The surface this binder covers is mostly helical: a patch of leucine, methionine, valine and phenylalanine side chains, bordered by lysines and a few glutamates. It belongs to a RelE/ParE family toxin from a type II toxin-antitoxin system of Zymomonas mobilis.

Target sequence: MILEGIDYPKGYEKRIKKELSELPKKIMEDAVIDFKRIKRGKDPYDFKPMSIIGTGVKEIRLKEKSGAYRIIYTANFADKIYILHSFQKKTEQTDKRNIDLARKRFKAISA

The starting design, a 72-residue minibinder: QKNFNRSKTLEVAGETLTIPLNKSLKELRAFHAGAEEMVRSKGLSGKELKKALQEINFFMFQVYLDSPVDLQ

Predicted structure:
């Protein structure tokens, strides 16, 4: 299965692009490797299913010397990969805010 | 033009940057570093510098994604 490309939920493109622009270079390169795999119908190298956000939603897990990073996406809509949210995982923060934000953006794909 | 070259262009810090999408990984990394060096040479405020570097970073994300090069 081959996917056509990357898209963003309506109304959130600018915000998600800003989140992606803040990723360290190493993380961004590793994310590209994973997205090229996803375009070819494969899974990212290191991911967690996120069914509490929506069917087919996954969280890419990336790491480098400044910390741990996450990119939440789905490839279940129209031959596209939708990036929902990217963020640095902080030791003392809960994932609830990030899950809620990704869920809100996920619903904007199908609204 | 039948034989079109795919390229991407960014306007940042008063400069226009253009890169063809058929470059090697080494060339893409060199372009990324050169763009950052150019922006740092402009005497921008800390806030303006940060914004310009972020624009370059996202631009390069798109370039890498649309490039046929393997990043392995």
């Amino acid at each position: 299965m081959i996917l056509e490309g990357i898209d963003y939920p309506k109304g959130y493109e600018k915000r998600i692009k800003k989140e992606l622009s803040e990723l360290p270079k190493k993380i961004m390169e590793d994310a590209v490797i994973d997205f090229k795999r996803i375009k070819r119908g494969k899974d990212p190298y290191d991911f967690k299913p996120m069914s509490i956000i929506g069917t087919g939603v996954k969280e890419i897990r990336l790491k480098e010397k400044s910390g741990a990073y996450r990119i939440i996406y789905t490839a279940n809509f129209a031959d596209k990969i939708y990036i929902l949210h990217s963020f640095q995982k902080k030791t003392e923060q809960t994932d609830k805010r990030n899950i809620d934000l990704a869920r809100k953006r996920f619903k904007a794909i199908s609204a | 033009q039948k034989n079109f070259n795919r390229s991407k262009t960014l306007e940042v810090a008063g400069e226009t940057l253009t890169i063809p999408l058929n470059k090697s990984l080494k060339e893409l990394r060199a372009f990324h570093a050169g763009a950052e060096e150019m922006v740092r040479s402009k005497g921008l405020s800390g806030k303006e510098l940060k914004k310009a570097l972020q624009e370059i970073n996202f631009f390069m994300f798109q370039v890498y994604l649309d490039s046929p090069v393997d990043l392995q």

The binder's second helix lays Phe58, Phe61, Tyr64 and Leu65 across the patch. From its first helix, Arg29 and Glu36 form salt bridges with the target's Glu29 and Lys25, respectively, while its C-terminal loop runs past target Ile33 and Lys36.

Each mutant adds one or more swaps to the working design, meaning the best sequence so far. All structures and outcomes here are computed, with a prediction rather than an experiment deciding each result.

## Mutant 1: F61L

The predicted effect of F61L on binding is strongly negative. Binder Phe61 sits on the second helix, among the target's Leu20, Met28, Val32 and Phe35. With leucine there, the binder cannot be placed reliably, so the new contacts are unknown. Leucine is hydrophobic too, but probably too small to replace the ring.

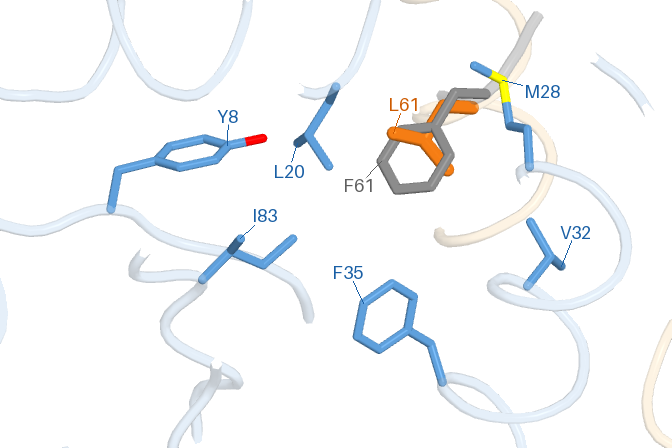
F61L, with the old side chain in gray, the new one in orange, and target Tyr8, Leu20, Met28, Val32, Phe35 and Ile83 in blue. These views use one predicted model apiece and draw its polar contacts as dashes; the text counts only contacts that most of the models share.

## Mutant 2: Q62E

The Q62E swap seems to do nothing to predicted binding. Gln62, on the binder's second helix, only grazes target Lys17, and glutamate does the same. Opposite charges could pair here, but no salt bridge forms, and the swap is not kept.

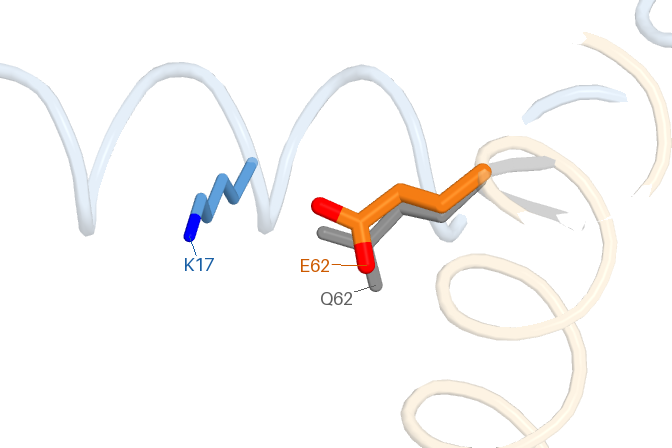
Q62E beside target Lys17.

## Mutant 3: L71E

Computed for L71E: weaker binding to the target. Leu71, in the binder's terminal loop, rests against target Val32 and Ile33, whereas glutamate finds no lasting partner. A charged group is likely a poor match for those nonpolar side chains, and a new contact between binder Leu65 and target Phe35 does not make up the loss.

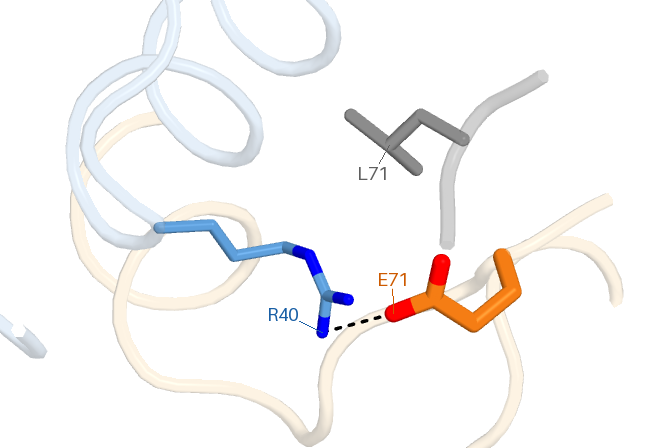
L71E, with the old binder laid onto the new pose and target Arg40 drawn.

## Mutant 4: L49A

The L49A mutant's predicted affinity for the target increases. Position 49 is on the binder's second helix, and neither leucine nor alanine keeps in touch with the target, so the contacts do not explain the gain. L49A joins the working design.

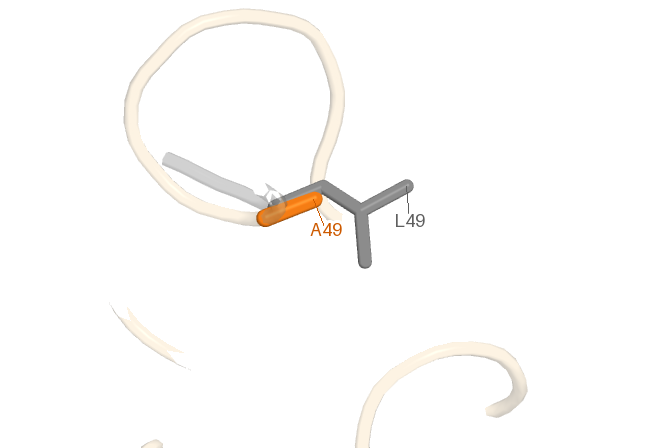
L49A, with no target residue close enough to be drawn.

## Mutant 5: V69A

Judged against the working design, V69A reduces modelled binding. Valine and alanine at this loop position both make a backbone hydrogen bond with target Lys36. Elsewhere, binder Leu71 loses target Glu29 and Ile33, and binder Gln54 loses target Ser21, although the binder's Phe61 and Leu65 gain some packing. The branched valine may help hold the loop in position, and it stays.

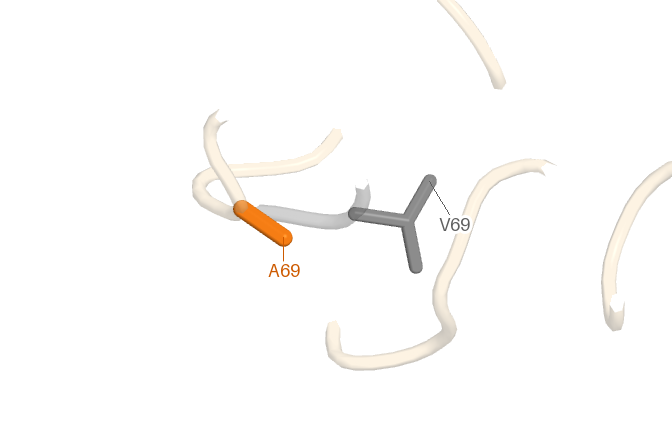
V69A, with no target residue within drawing range.

## Mutant 6: P20K

With P20K in place, the binder is predicted to outperform the working design. Position 20, on the binder's second strand, has no stable target contact before or after. Proline lacks a backbone NH and often suits strands poorly, so the benefit may lie in the binder's own fold. The working design now carries L49A+P20K.

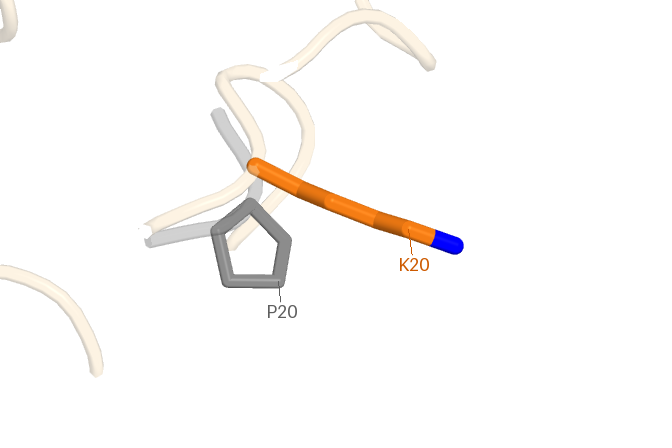
P20K, with no target residue near enough to appear.

## Mutant 7: Y64R

The computed effect of Y64R on binding is negative. Tyr64, on the binder's second helix, lies against target Met28 and Val32. Arginine keeps Val32 and the backbone hydrogen bond to target Lys36, but trades Met28 for Glu29, while binder Leu71 loses its packing. A broad ring seems to suit this nonpolar spot better than a flexible, charged chain.

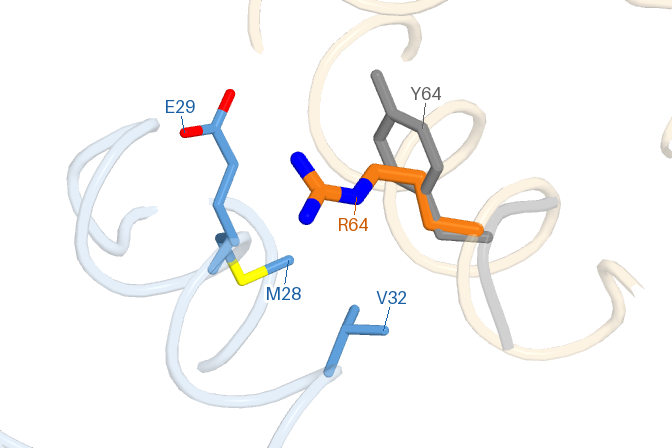
Y64R with target Met28, Glu29 and Val32.

## Mutant 8: N57I+F58L

The N57I+F58L pair seems to help predicted binding a great deal. On the second helix, binder Asn57 touches target Met28 and hydrogen bonds to the backbone of Leu23. Isoleucine gives up that bond and nestles against target Ser21, Lys25 and Met28. Next door, binder Leu58 keeps the phenylalanine's contacts with target Lys17 and Ser21 but lets go of Leu20, while binder Phe61 picks up target Leu20 and Ile83.

The pair may let the helix seat more snugly, though neither swap can be credited alone. Both enter the working design.

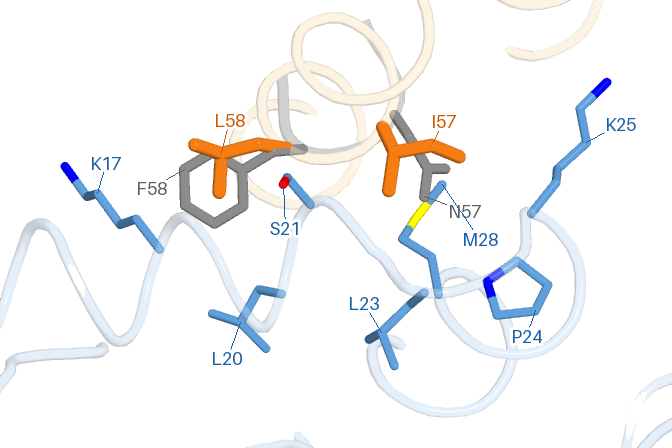
N57I+F58L with target Lys17, Leu20, Ser21, Leu23, Pro24, Lys25 and Met28.

## Mutant 9: F61L

Computed for F61L, now on the updated working design: much weaker binding. Binder Phe61 reaches target Leu20, Met28, Val32, Phe35 and Ile83, and leucine retains only Met28. The binder's Leu58 and Leu65 take up target Leu20 and Phe35, respectively, but neighbours apparently cannot stand in for a ring that spans the patch.

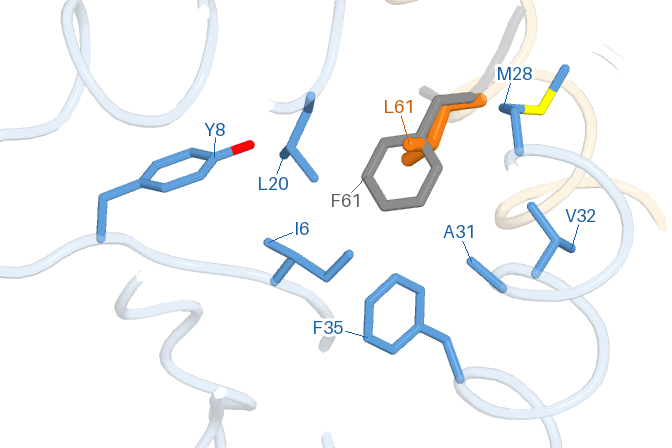
F61L among target Ile6, Tyr8, Leu20, Met28, Ala31, Val32 and Phe35.

## Mutant 10: H32Q+Q54E

The H32Q+Q54E mutant's expected affinity falls sharply. On the binder's first helix, His32 leans on target Lys25, a contact glutamine does not hold. On the second, Glu54 keeps target Ser21 and gains a salt bridge with Lys18, but also sits near the like-charged Glu22. Binder Lys50 ends up close to target Lys18, and the binder's Ile57 and Phe61 lose packing. These costs seem to outweigh the new bridge, and either swap could be responsible.

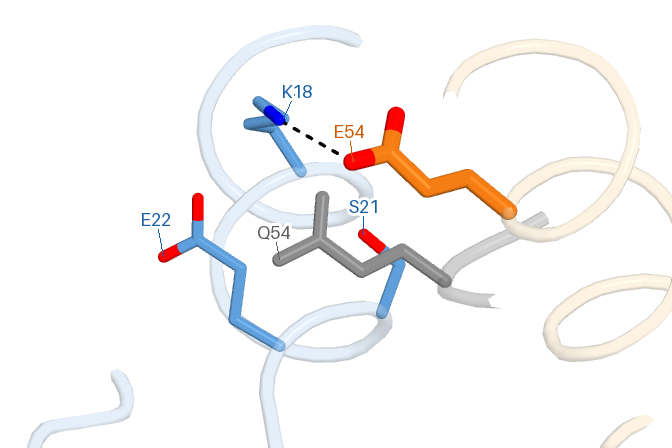
Q54E with target Lys18, Ser21 and Glu22.

## Mutant 11: L58F+V69E

Judged against the working design, L58F+V69E brings a large reduction in predicted binding. Beforehand, binder Leu58 touches target Lys17 and Ser21, and binder Val69 makes its backbone bond to target Lys36. The mutant has no dependable bound arrangement to compare. The restored phenylalanine might crowd binder Ile57, or the glutamate might unsettle the loop, but both are guesses.

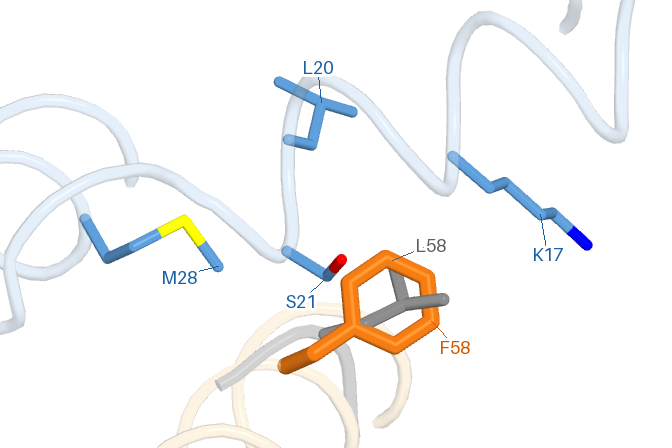
L58F with target Lys17, Leu20, Ser21 and Met28.

## Mutant 12: S67W

With S67W in place, the binder is predicted to fall far short of the working design. Both serine and tryptophan at this loop position make a backbone hydrogen bond with target Lys36, so the contacts leave the drop unexplained. Perhaps the loop has trouble accommodating so much bulk.

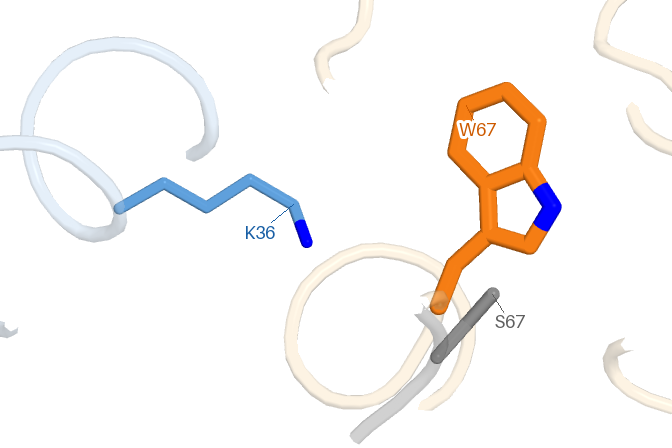
S67W beside target Lys36.

## Mutant 13: L58I+Q72H

The modelled effect of L58I+Q72H on binding is strongly negative. Binder Ile58 keeps target Lys17 and Ser21 and adds Leu20. At the binder's tip, Gln72 touches target Ile33 and Tyr45 and hydrogen bonds to the tyrosine, whereas histidine keeps only Ile33.

The binder's His32 and Ile57 also lose target Lys25, and Ile57 loses Met28. Gains elsewhere, including a salt bridge from binder Asp66 to target Lys39, do not compensate. The two swaps' effects cannot be separated.

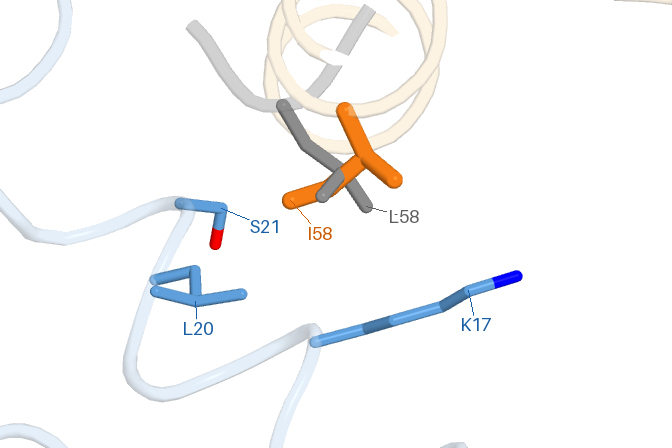
L58I with target Lys17, Leu20 and Ser21.

## Mutant 14: H32M

The H32M swap seems to leave predicted binding about where it is. Methionine preserves the histidine's contact with target Lys25 and also reaches Met28. It can plausibly lie along the lysine's hydrocarbon stem much as the ring does. With no clear gain, the working design keeps His32.

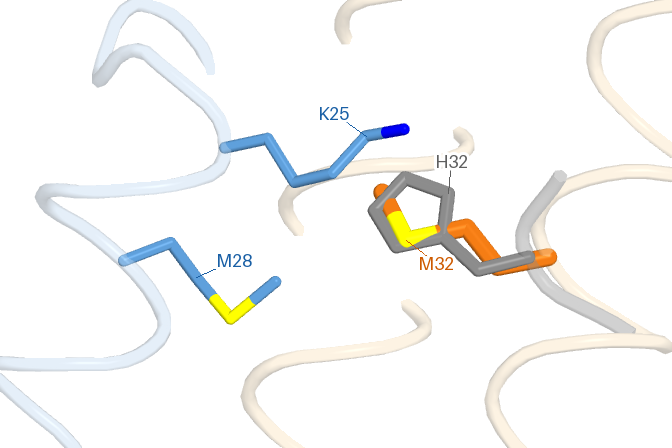
H32M with target Lys25 and Met28.

## Mutant 15: I57Q

Computed for I57Q: weaker binding to the target. Glutamine still touches target Ser21 and Met28, and it recovers the hydrogen bond that the original asparagine makes to the backbone of target Leu23. However, it loses the isoleucine's contact with target Lys25. Nonpolar packing appears to be worth more here than that polar bond.

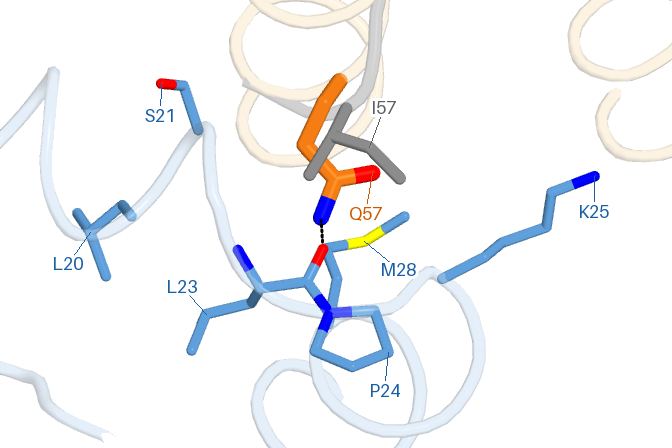
I57Q with target Leu20, Ser21, Leu23, Pro24, Lys25 and Met28.

## Mutant 16: H32E

The H32E mutant's predicted affinity decreases greatly. Glutamate might be expected to pair with target Lys25, the histidine's partner, but the binder adopts a different pose, with its Glu32 against target Met1. One possible reason is that a negative charge is unwelcome a helical turn from binder Glu36, which already pairs with that lysine.

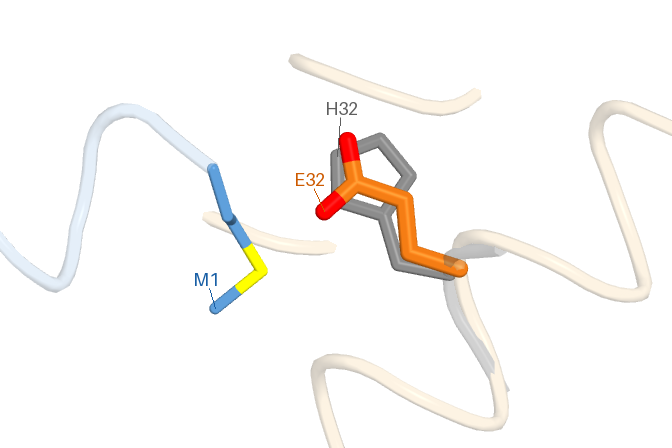
H32E, with the old binder laid onto the new pose and target Met1 drawn.

## Mutant 17: S67N+L71M

Compared with the working design, S67N+L71M reduces computed binding. In the binder's loop, Asn67 preserves the backbone bond to target Lys36. Binder Met71 keeps the leucine's contacts with target Val32 and Ile33 but loses Glu29. Flexible methionine may fit more loosely, though the asparagine could also contribute.

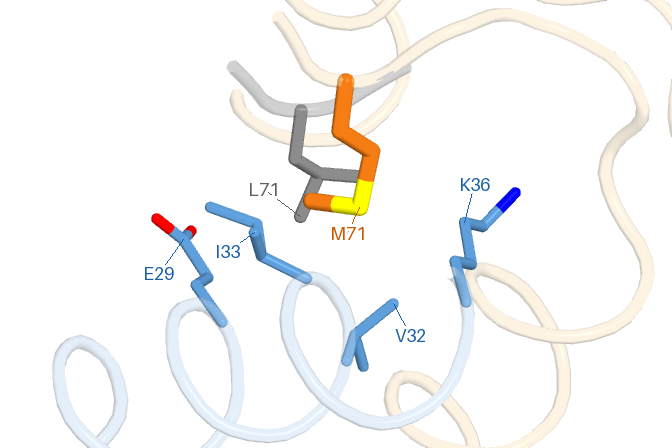
L71M with target Glu29, Val32, Ile33 and Lys36.

## Mutant 18: Y64V

With Y64V in place, the binder is predicted to underperform the working design by a wide margin. Binder Tyr64 covers target Met28 and Val32 and makes a backbone bond to Lys36, while valine merely brushes Val32 and Lys36. The binder shifts, making new contacts near the target's N-terminus but losing others, including the salt bridge from its Arg29 to target Glu29. Valine is probably too short to support the original pose.

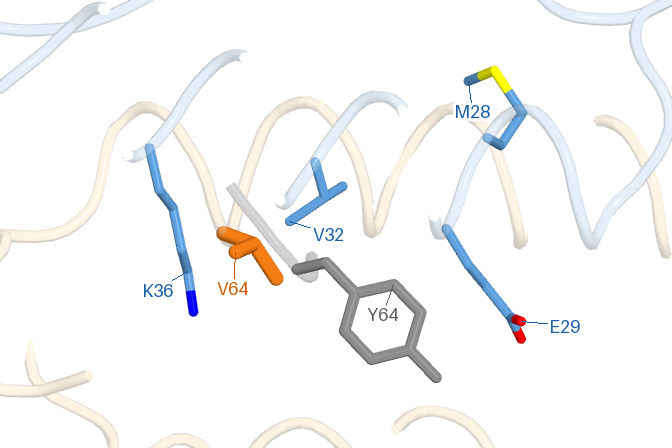
Y64V with target Met28, Glu29, Val32 and Lys36.

## The final design

The best design overall is mutant 8, which carries P20K+L49A+N57I+F58L. It is predicted to bind far better than the start, and its interface is modelled with confidence.

Final sequence: QKNFNRSKTLEVAGETLTIKLNKSLKELRAFHAGAEEMVRSKGLSGKEAKKALQEIILFMFQVYLDSPVDLQ

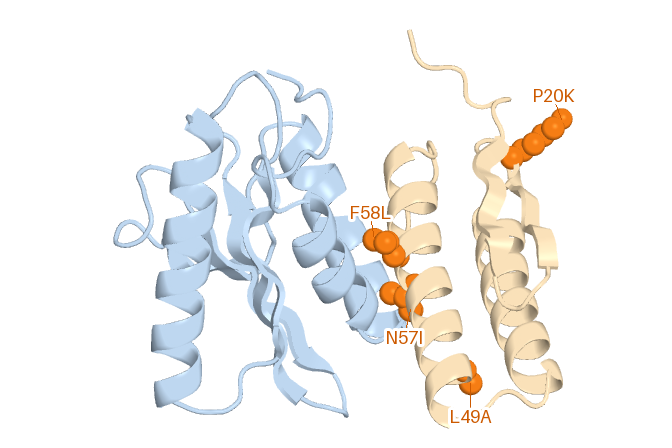
The whole final complex, with the target in pale blue, the binder in pale orange, and side chains that differ from the start as orange spheres.

## What this target wants

The predictions favor a helix that presents two aromatic rings to the hydrophobic patch: binder Phe61 among target Leu20, Met28, Val32, Phe35 and Ile83, and binder Tyr64 over Met28 and Val32. Beside them, the binder's aliphatic pair Ile57 and Leu58 is the best combination tried.

Along the rim, the favored design has salt bridges from binder Arg29 and Glu36 to target Glu29 and Lys25, with histidine or methionine at binder position 32 lying against that lysine. The binder's loop holds target Lys36 through backbone hydrogen bonds and does best with a small Ser67, a branched Val69 and a nonpolar Leu71, while its Gln72 bonds to target Tyr45. Away from the interface, binder Lys20 and Ala49 are preferred over the originals.

The predictions argue against shrinking either aromatic residue, putting a polar side chain at binder position 57, or introducing glutamate at 32 or 71, arginine at 64 or tryptophan at 67. On this surface, a new hydrogen bond or salt bridge is not expected to pay when it comes with lost packing.